Minibinder replacements against a CENP-V/GFA domain-containing protein

The target is a CENP-V/GFA domain-containing protein from Pseudomonadota.

Target sequence: MVEEYHEGGCVCGQLRFRALGSPHRVSLCSCQWCRKRSGSPIGLSVYFKKKQIAFLQGHLQTHTLYSDAGRWIKNQFCPDCGSPLTWTLEFLPEYRGFAGGAFDAPEFIYPERYIYSRSKPEWLQVASDIALCPTMAGPPKNTDDNSEPGP

Starting binder sequence: GKSEEEKIEEIVRIIKEFLEDIQDPAGYLLMADLEDAKSVEEQMEIIAEIIKAGLLTPSDEEKLARIMSKKFGEEYGEYLREVQ

Co-folded model of the target and the binder:
Amino acid sequence: MVEEYHEGGCVCGQLRFRALGSPHRVSLCSCQWCRKRSGSPIGLSVYFKKKQIAFLQGHLQTHTLYSDAGRWIKNQFCPDCGSPLTWTLEFLPEYRGFAGGAFDAPEFIYPERYIYSRSKPEWLQVASDIALCPTMAGPPKNTDDNSEPGP
Amino acid sequence: GKSEEEKIEEIVRIIKEFLEDIQDPAGYLLMADLEDAKSVEEQMEIIAEIIKAGLLTPSDEEKLARIMSKKFGEEYGEYLREVQ
């Protein structure tokens, strides 16, 4: 009953979708994959479970990329206008990621983390409650004798 | 020895070190889940998914198994070795 939906689509309007309820994860990211996939120095990824998503009209075109681990990423975009919209991942098939800019009303989007913040543009300031992760994870919590030498 | 909460925090630190430079969306999601996990049992399931996703080399998988065995008990390393 308290669930609401969030609609979005491409620039030209041929592709429309909606997401019901809250996203599973929302992240900012400046890794090379996120920057180059989005065409922005600051990627904003909004993940939902696939069951939350309905495609309302139009068609997606898919282009397959591969991550550092060799797993496919199916990037999907509007074939008519090129808007990058969504993607799926080989390993986590129950999730669908969205470009945050694809949503009509982005006010529900609030990132919990900035991944690869070591590559964040220096001119960008983010809210203090967004965790900065210099690489794929945040800094270690406390100092501890937990490290193991590996030679 | 260690409390459940201490183990949870230490496991996060260990995995962060192994994954520090990987640029992979599945890794980002799995690491966020690991950081939010409420039990060591849940964390071990997530680490198994990290291994299945191919985010570690075979050498790093073995090094991780040795570290987990030494710090938390042999059953932890045995579990991770059996994921493959």
């Amino acid at each position: 009953m308290v669930e609401e939906y969030h609609e979005g689509g491409c620039v030209c309007g041929q592709l429309r979708f909606r997401a019901l309820g809250s996203p599973h994860r929302v992240s900012l990211c400046s890794c090379q994959w996120c920057r180059k996939r989005s065409g922005s120095p600051i990627g904003l990824s909004v993940y939902f479970k696939k069951k939350q998503i309905a495609f309302l009209q139009g068609h997606l075109q898919t282009h397959t990329l591969y991550s550092d681990a060799g797993r496919w990423i199916k990037n999907q975009f509007c074939p008519d206008c090129g808007s990058p919209l969504t993607w799926t991942l080989e390993f986590l098939p129950e999730y669908r990621g969205f470009a945050g800019g694809a949503f009509d009303a982005p006010e529900f989007i609030y990132p919990e983390r900035y991944i690869y913040s070591r590559s964040k543009p220096e001119w960008l300031q983010v809210a203090s409650d967004i965790a900065l992760c210099p690489t794929m994870a945040g800094p270690p919590k406390n100092t501890d004798d937990n490290s193991e030498p590996g030679p | 020895g260690k409390s459940e909460e201490e183990k949870i925090e230490e496991i996060v630190r260990i995995i962060k070190e192994f994954l520090e430079d990987i640029q992979d969306p599945a890794g980002y999601l799995l690491m966020a889940d690991l950081e939010d996990a409420k039990s060591v049992e849940e964390q071990m399931e997530i680490i198994a998914e990290i291994i299945k996703a191919g985010l570690l080399t075979p050498s790093d998988e073995e090094k991780l198994a040795r570290i987990m065995s030494k710090k938390f008990g042999e059953e932890y390393g045995e579990y991770l070795r059996e994921v493959q």

All structures and binding effects described here are computed, not measured.

Trial 1. The binder with Asp21 to Phe, Asp33 to Leu and Asp36 to Lys is predicted to greatly underperform the starting design. The aspartates form salt bridges with target arginines: Asp21 with Arg118, Asp33 with Arg25, and Asp36 with Arg25 and Arg113. The variant has no reliable pose, but removing these charges and setting lysine beside arginines plausibly hurts. The starting sequence remains the working design.

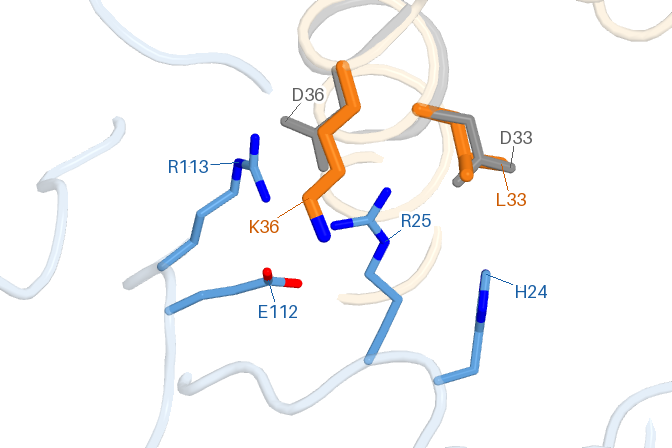
Asp36 to Lys and Asp33 to Leu overlaid on the earlier pose, with old side chains gray, new ones orange, and target His24, Arg25, Glu112 and Arg113 blue. These views use one predicted model apiece and draw its polar contacts as dashes; the description keeps to bonds found in a majority of the models.

Trial 2. Once Asp21 to Leu, Asp24 to Leu and Asp36 to Trp are made, the modelled interaction is undermined. Hydrophobic side chains can supply neither Asp24's hydrogen bond to target Ser67 nor the salt bridges of Asp21 and Asp36. Where the new residues settle is uncertain.

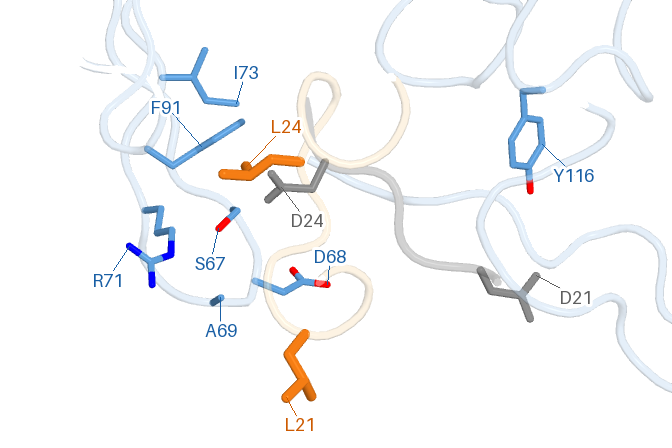
Asp24 to Leu and Asp21 to Leu near target Ser67, Arg71 and Tyr116.

Trial 3. The variant with Leu19 to Met, Ala26 to Val and Glu35 to Tyr is assessed; predicted verdict, strongly beneficial. Met19, in helix 1, keeps leucine's contact with target Met136. In helix 2, Val26 rests against target Leu89 and Leu92, which alanine hardly reaches, and Tyr35 trades a salt bridge with target Arg113 for packing against target Gly138 and Pro139. Better nonpolar coverage may explain the gain, but the pose also shifts and no replacement is isolated. All three enter the working design.

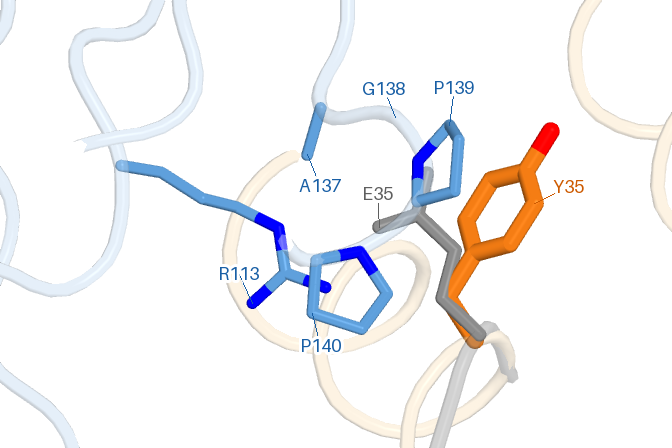
Glu35 to Tyr beside target Arg113, Gly138, Pro139 and Pro140.

Trial 4. For the binder carrying Glu20 to Ala, Ile22 to Val and Ala32 to Gly, predicted association is heavily disfavored relative to the working design. Position 20 exchanges its side-chain hydrogen bond and packing with target Thr135 for backbone bonds, and position 32 stops packing against target Arg25 and Arg113. Loop residue Val22 reaches target Met136, apparently without making up the loss.

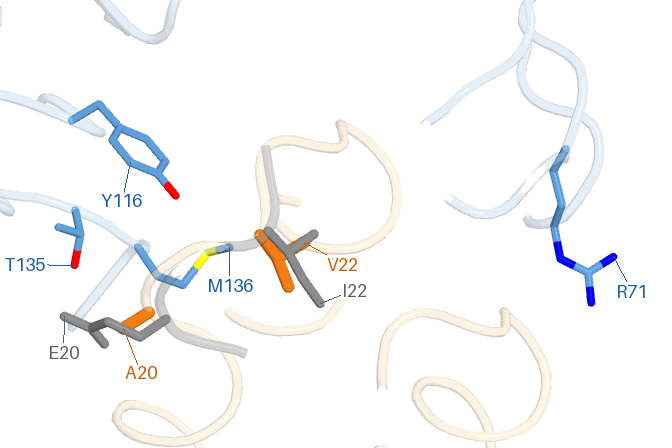
Glu20 to Ala and Ile22 to Val with target Arg71, Tyr116, Thr135 and Met136.

Trial 5. Annotation for Leu30 to Phe, Met31 to Val and Ala53 to Trp: predicted to be a far worse binder. In the working design these positions lie against target Leu92, Met136 and Phe91, respectively. The larger rings may crowd the interface and valine may fall short, though the variant cannot be placed with confidence.

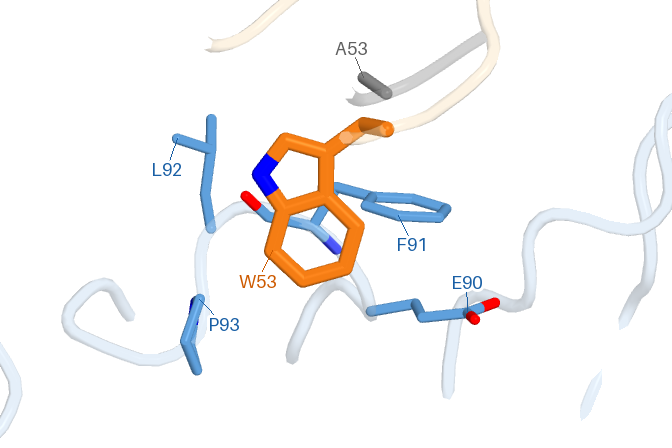
Ala53 to Trp overlaid on the earlier pose, near target Glu90, Phe91, Leu92 and Pro93.

Trial 6. Introduce Lys16 to Thr, Tyr28 to Phe and Asp36 to Gly, and the result is a steep decline in predicted binding. Tyr28 nestles among target Cys29, Cys31, Ile115 and Met136, while Lys16 touches target Met136 and Gly138. No dependable pose emerges, and the missing hydroxyl cannot be separated from the shorter residue 16 or the loss of Asp36's salt bridges.

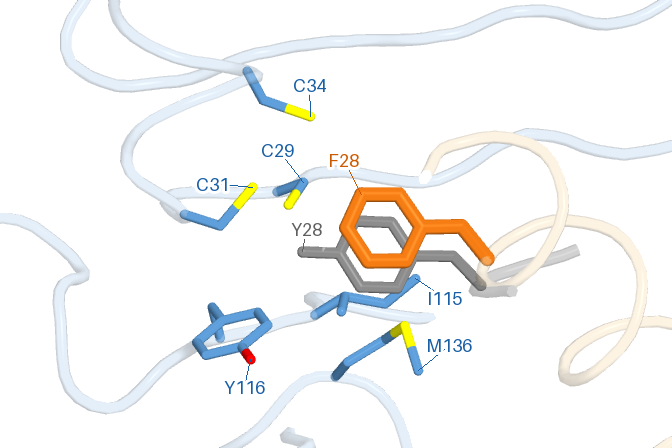
Tyr28 to Phe among target Cys29, Cys31, Ile115 and Met136.

Trial 7. The binder with Lys16 to Gly, Glu20 to Gln and Val26 to Pro is expected to fall far below the working design. Gly16 loses lysine's contacts with target Met136 and Gly138, and Gln20 holds target Thr135 only through a backbone bond. Pro26 merely grazes target Phe91 and Leu92. Thinner packing along both helices is a likely cause.

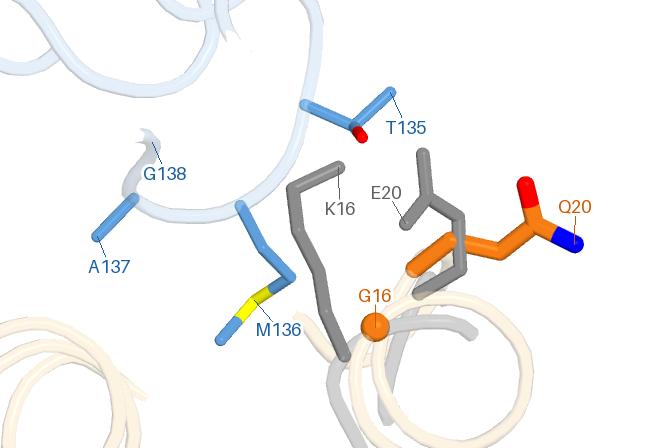
Glu20 to Gln and Lys16 to Gly along target Thr135 through Gly138.

Trial 8. Once Tyr28 to Arg, Asp33 to Pro and Glu49 to Gln are made, the computed interaction is severely weakened and the pose is unreliable. Arginine would bring charge into Tyr28's largely nonpolar site. Proline removes the carboxylate that engages target His24 and Arg25, and may distort helix 2. Glu49 only brushes target Phe91, so it has little contact to lose.

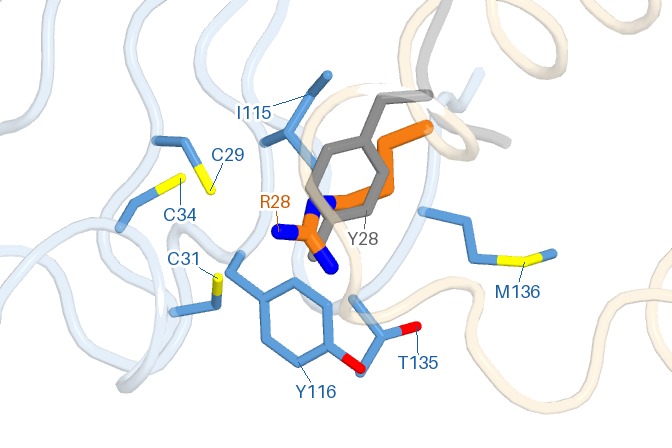
Tyr28 to Arg with target Cys29, Cys31, Ile115, Tyr116 and Met136.

Trial 9. The variant with Pro25 to Trp, Tyr28 to Ile and Ala53 to Tyr is assessed; predicted verdict, highly detrimental. Pro25 fits against target Ile73 and Leu89, and Ala53 against target Phe91. Bulky rings may overfill these spots while isoleucine underfills the tyrosine's site, but no trustworthy pose confirms this.

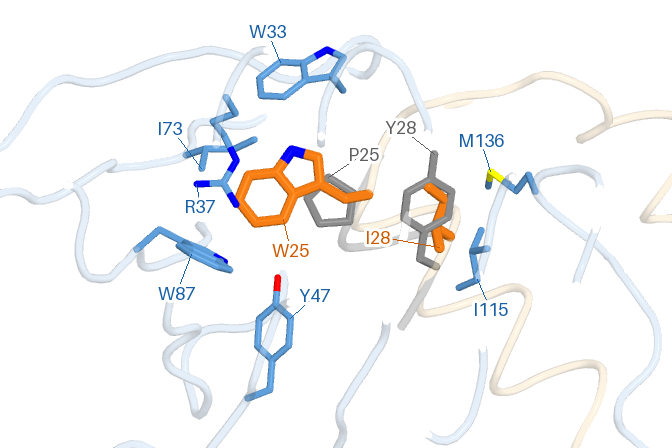
Pro25 to Trp and Tyr28 to Ile near target Trp33, Ile73, Ile115 and Met136.

Trial 10. For the binder carrying Glu20 to Leu, Leu29 to Lys and Asp36 to Glu, modelled association is strongly disfavored. Leucine cannot reproduce Glu20's side-chain hydrogen bond to target Thr135. Lysine would put positive charge where Leu29 meets target Arg25, Tyr47 and Leu92, while Glu36 keeps its charge but lengthens its reach. The new contacts remain unresolved.

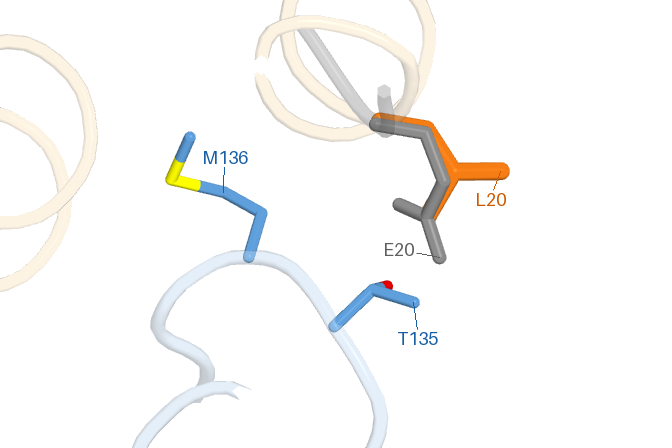
Glu20 to Leu overlaid on the earlier pose, beside target Thr135 and Met136.

Trial 11. Annotation for Leu29 to Val, Lys63 to Glu and Ala65 to Ile: predicted to be a better binder. Val29 stays against target Tyr47 and Leu92 but leaves target Arg25. Positions 63 and 65, in helix 4, make no lasting target contact before or after. Elsewhere, binder Glu20 and Asp21 gain backbone hydrogen bonds to target Tyr116, while Asp36 loses its bridge to target Arg113. The smaller valine may let the binder settle differently, though its share is unknown. All three join the working design.

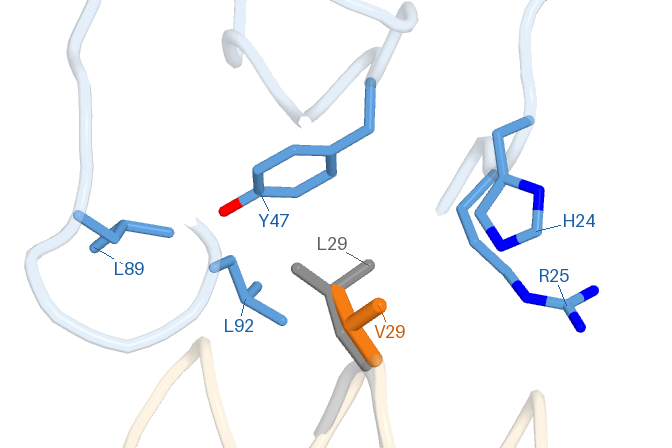
Leu29 to Val with target Arg25, Tyr47, Leu89 and Leu92.

Trial 12. Introduce Glu20 to Ala, Ile22 to Val and Ala32 to Gly into this new working design, and predicted binding drops sharply, as in trial 4. Packing against target Thr135 and Arg25 disappears, and binder Tyr35 leaves target Gly138 and Pro139. New contacts from Ala20 and Val22 to target Met136 apparently do not compensate.

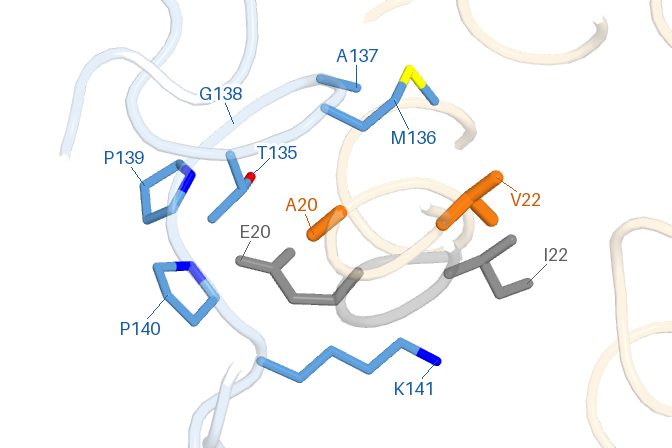
Glu20 to Ala and Ile22 to Val along target Thr135 through Lys141.

Trial 13. The binder with Ala32 to Gly, Lys52 to Glu and Glu61 to Ser is predicted to trail the working design by a wide margin. Gly32 keeps the backbone bond to target Arg25 but loses the packing. Residue 52 only skims target Phe91 either way, and residue 61 has no stable contact. Suspicion falls on glycine, which can also loosen a helix, although the charge changes may contribute.

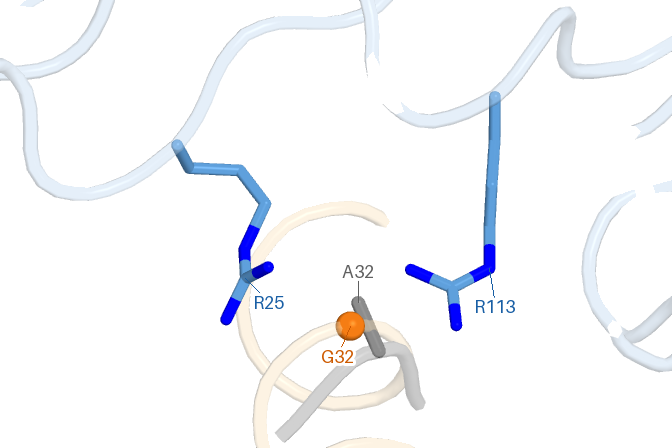
Ala32 to Gly beside target Arg25 and Arg113.

Trial 14. Once Glu20 to Ala, Ala32 to Gly and Tyr35 to Glu are made, the modelled interaction is badly undermined. Glu35 recovers the salt bridge with target Arg113 but gives up the ring's contacts with target Gly138, Pro139 and Pro140. Ala20 retains only backbone bonds and Gly32 scarcely reaches the target, so the cost may be shared.

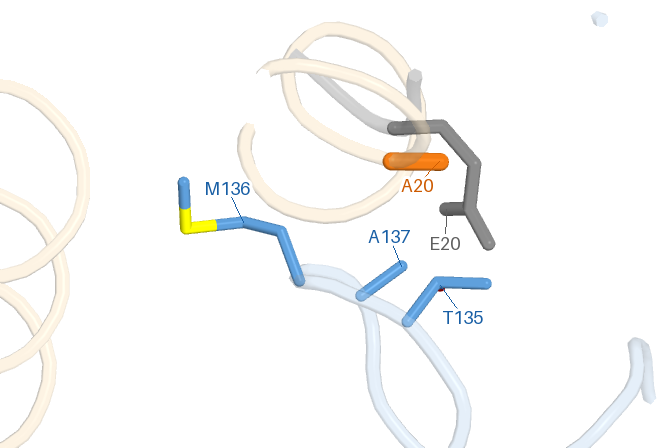
Glu20 to Ala with target Thr135, Met136 and Ala137.

Trial 15. The variant with Asp21 to Glu, Asp36 to Tyr and Lys52 to Tyr is assessed; computed verdict, severely detrimental. Glu21 gains a salt bridge to target Arg118, and Tyr52 leans on target Phe91. Tyr36 lies against target Arg25 and Glu112 but forfeits the bridge to Arg25. That loss, with hydrogen bonds broken at binder Glu20 and Ala32, may outweigh the additions.

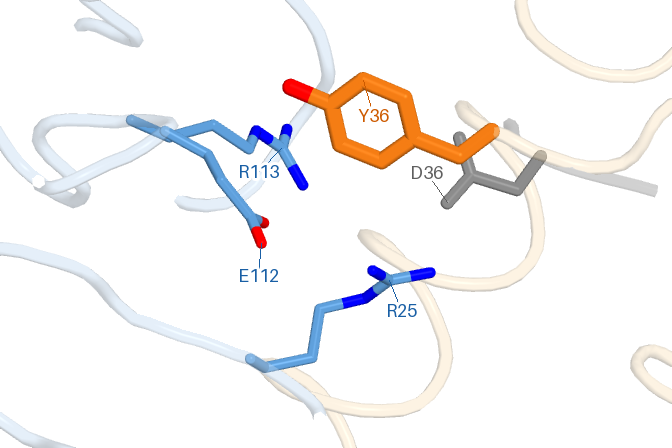
Asp36 to Tyr near target Arg25, Glu112 and Arg113.

Trial 16. For the binder carrying Ile22 to Val, Asp33 to Thr and Ala53 to Arg, predicted association is far less favorable than for the working design. Ile22 contributes a backbone bond to target Tyr116, which valine can also make. Threonine cannot keep Asp33's salt bridge to target Arg25, and Arg53 would sit near target Arg71. Poorer charge matching is plausible, but the pose is uncertain.

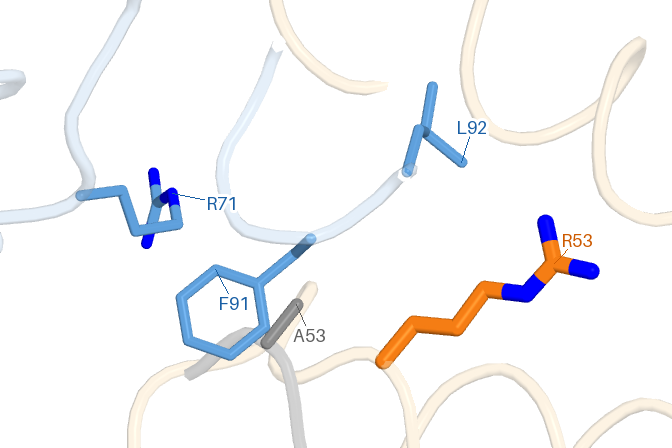
Ala53 to Arg overlaid on the earlier pose, with target Arg71, Phe91 and Leu92.

Trial 17. Introduce Glu20 to Ala, Gln23 to Glu and Tyr35 to Glu, and what follows is a large decline in expected binding. Loop residue Glu23 still touches target Cys31 and Tyr116, but lacks the amide that donates a hydrogen bond to the backbone of target Gln32. Positions 20 and 35 again lose their packing along the target's Thr135 to Pro140 loop, so the effect of Glu23 alone is unknown.

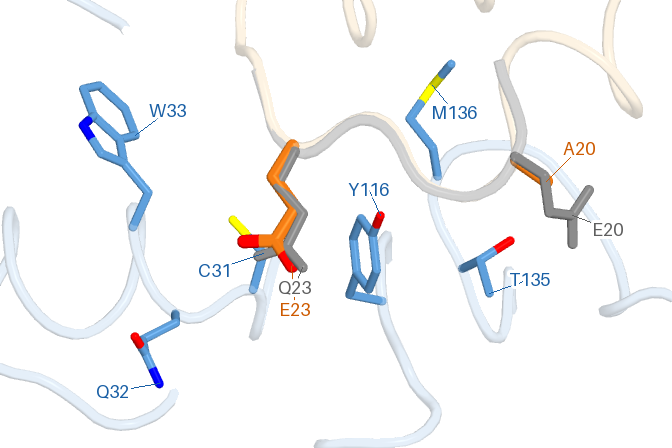
Glu20 to Ala and Gln23 to Glu with target Cys31, Gln32, Tyr116 and Thr135.

The best design overall comes from trial 11 and is predicted to bind far better than the start, with a confidently modelled interface. It carries Leu19 to Met, Ala26 to Val, Leu29 to Val, Glu35 to Tyr, Lys63 to Glu and Ala65 to Ile.

Final binder sequence: GKSEEEKIEEIVRIIKEFMEDIQDPVGYVLMADLYDAKSVEEQMEIIAEIIKAGLLTPSDEEELIRIMSKKFGEEYGEYLREVQ

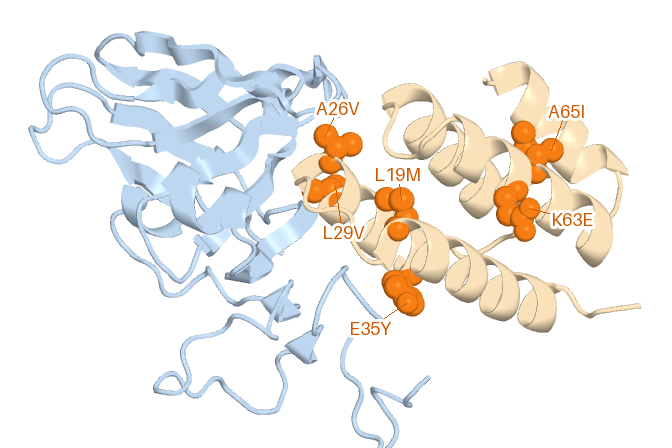
The final complex, with the target pale blue, the binder pale orange and side chains that differ from the start as orange spheres.

Because replacements come in groups, preferences at single positions are inferences. The predictions favor a closely fitted nonpolar face on binder helix 2: Pro25 against target Trp33 and Ile73, valines at 26 and 29 around target Leu92, and Ala32 against target Arg25. They favor tyrosine at 28, among target Cys29, Cys31, Ile115 and Met136, and at 35, along target Gly138 to Pro140. Long side chains at binder positions 16, 19 and 31 cover target Met136.

Around this face, the predictions favor specific polar partners: binder Glu20 for target Thr135, Gln23 for the backbone of target Gln32, Asp24 for target Arg71, and Asp33 and Asp36 for target Arg25. They argue against removing those acids, placing glycine or proline in helix 2 beyond Pro25, putting positive charge at 28 or 29, and crowding positions 25 or 53 with large side chains.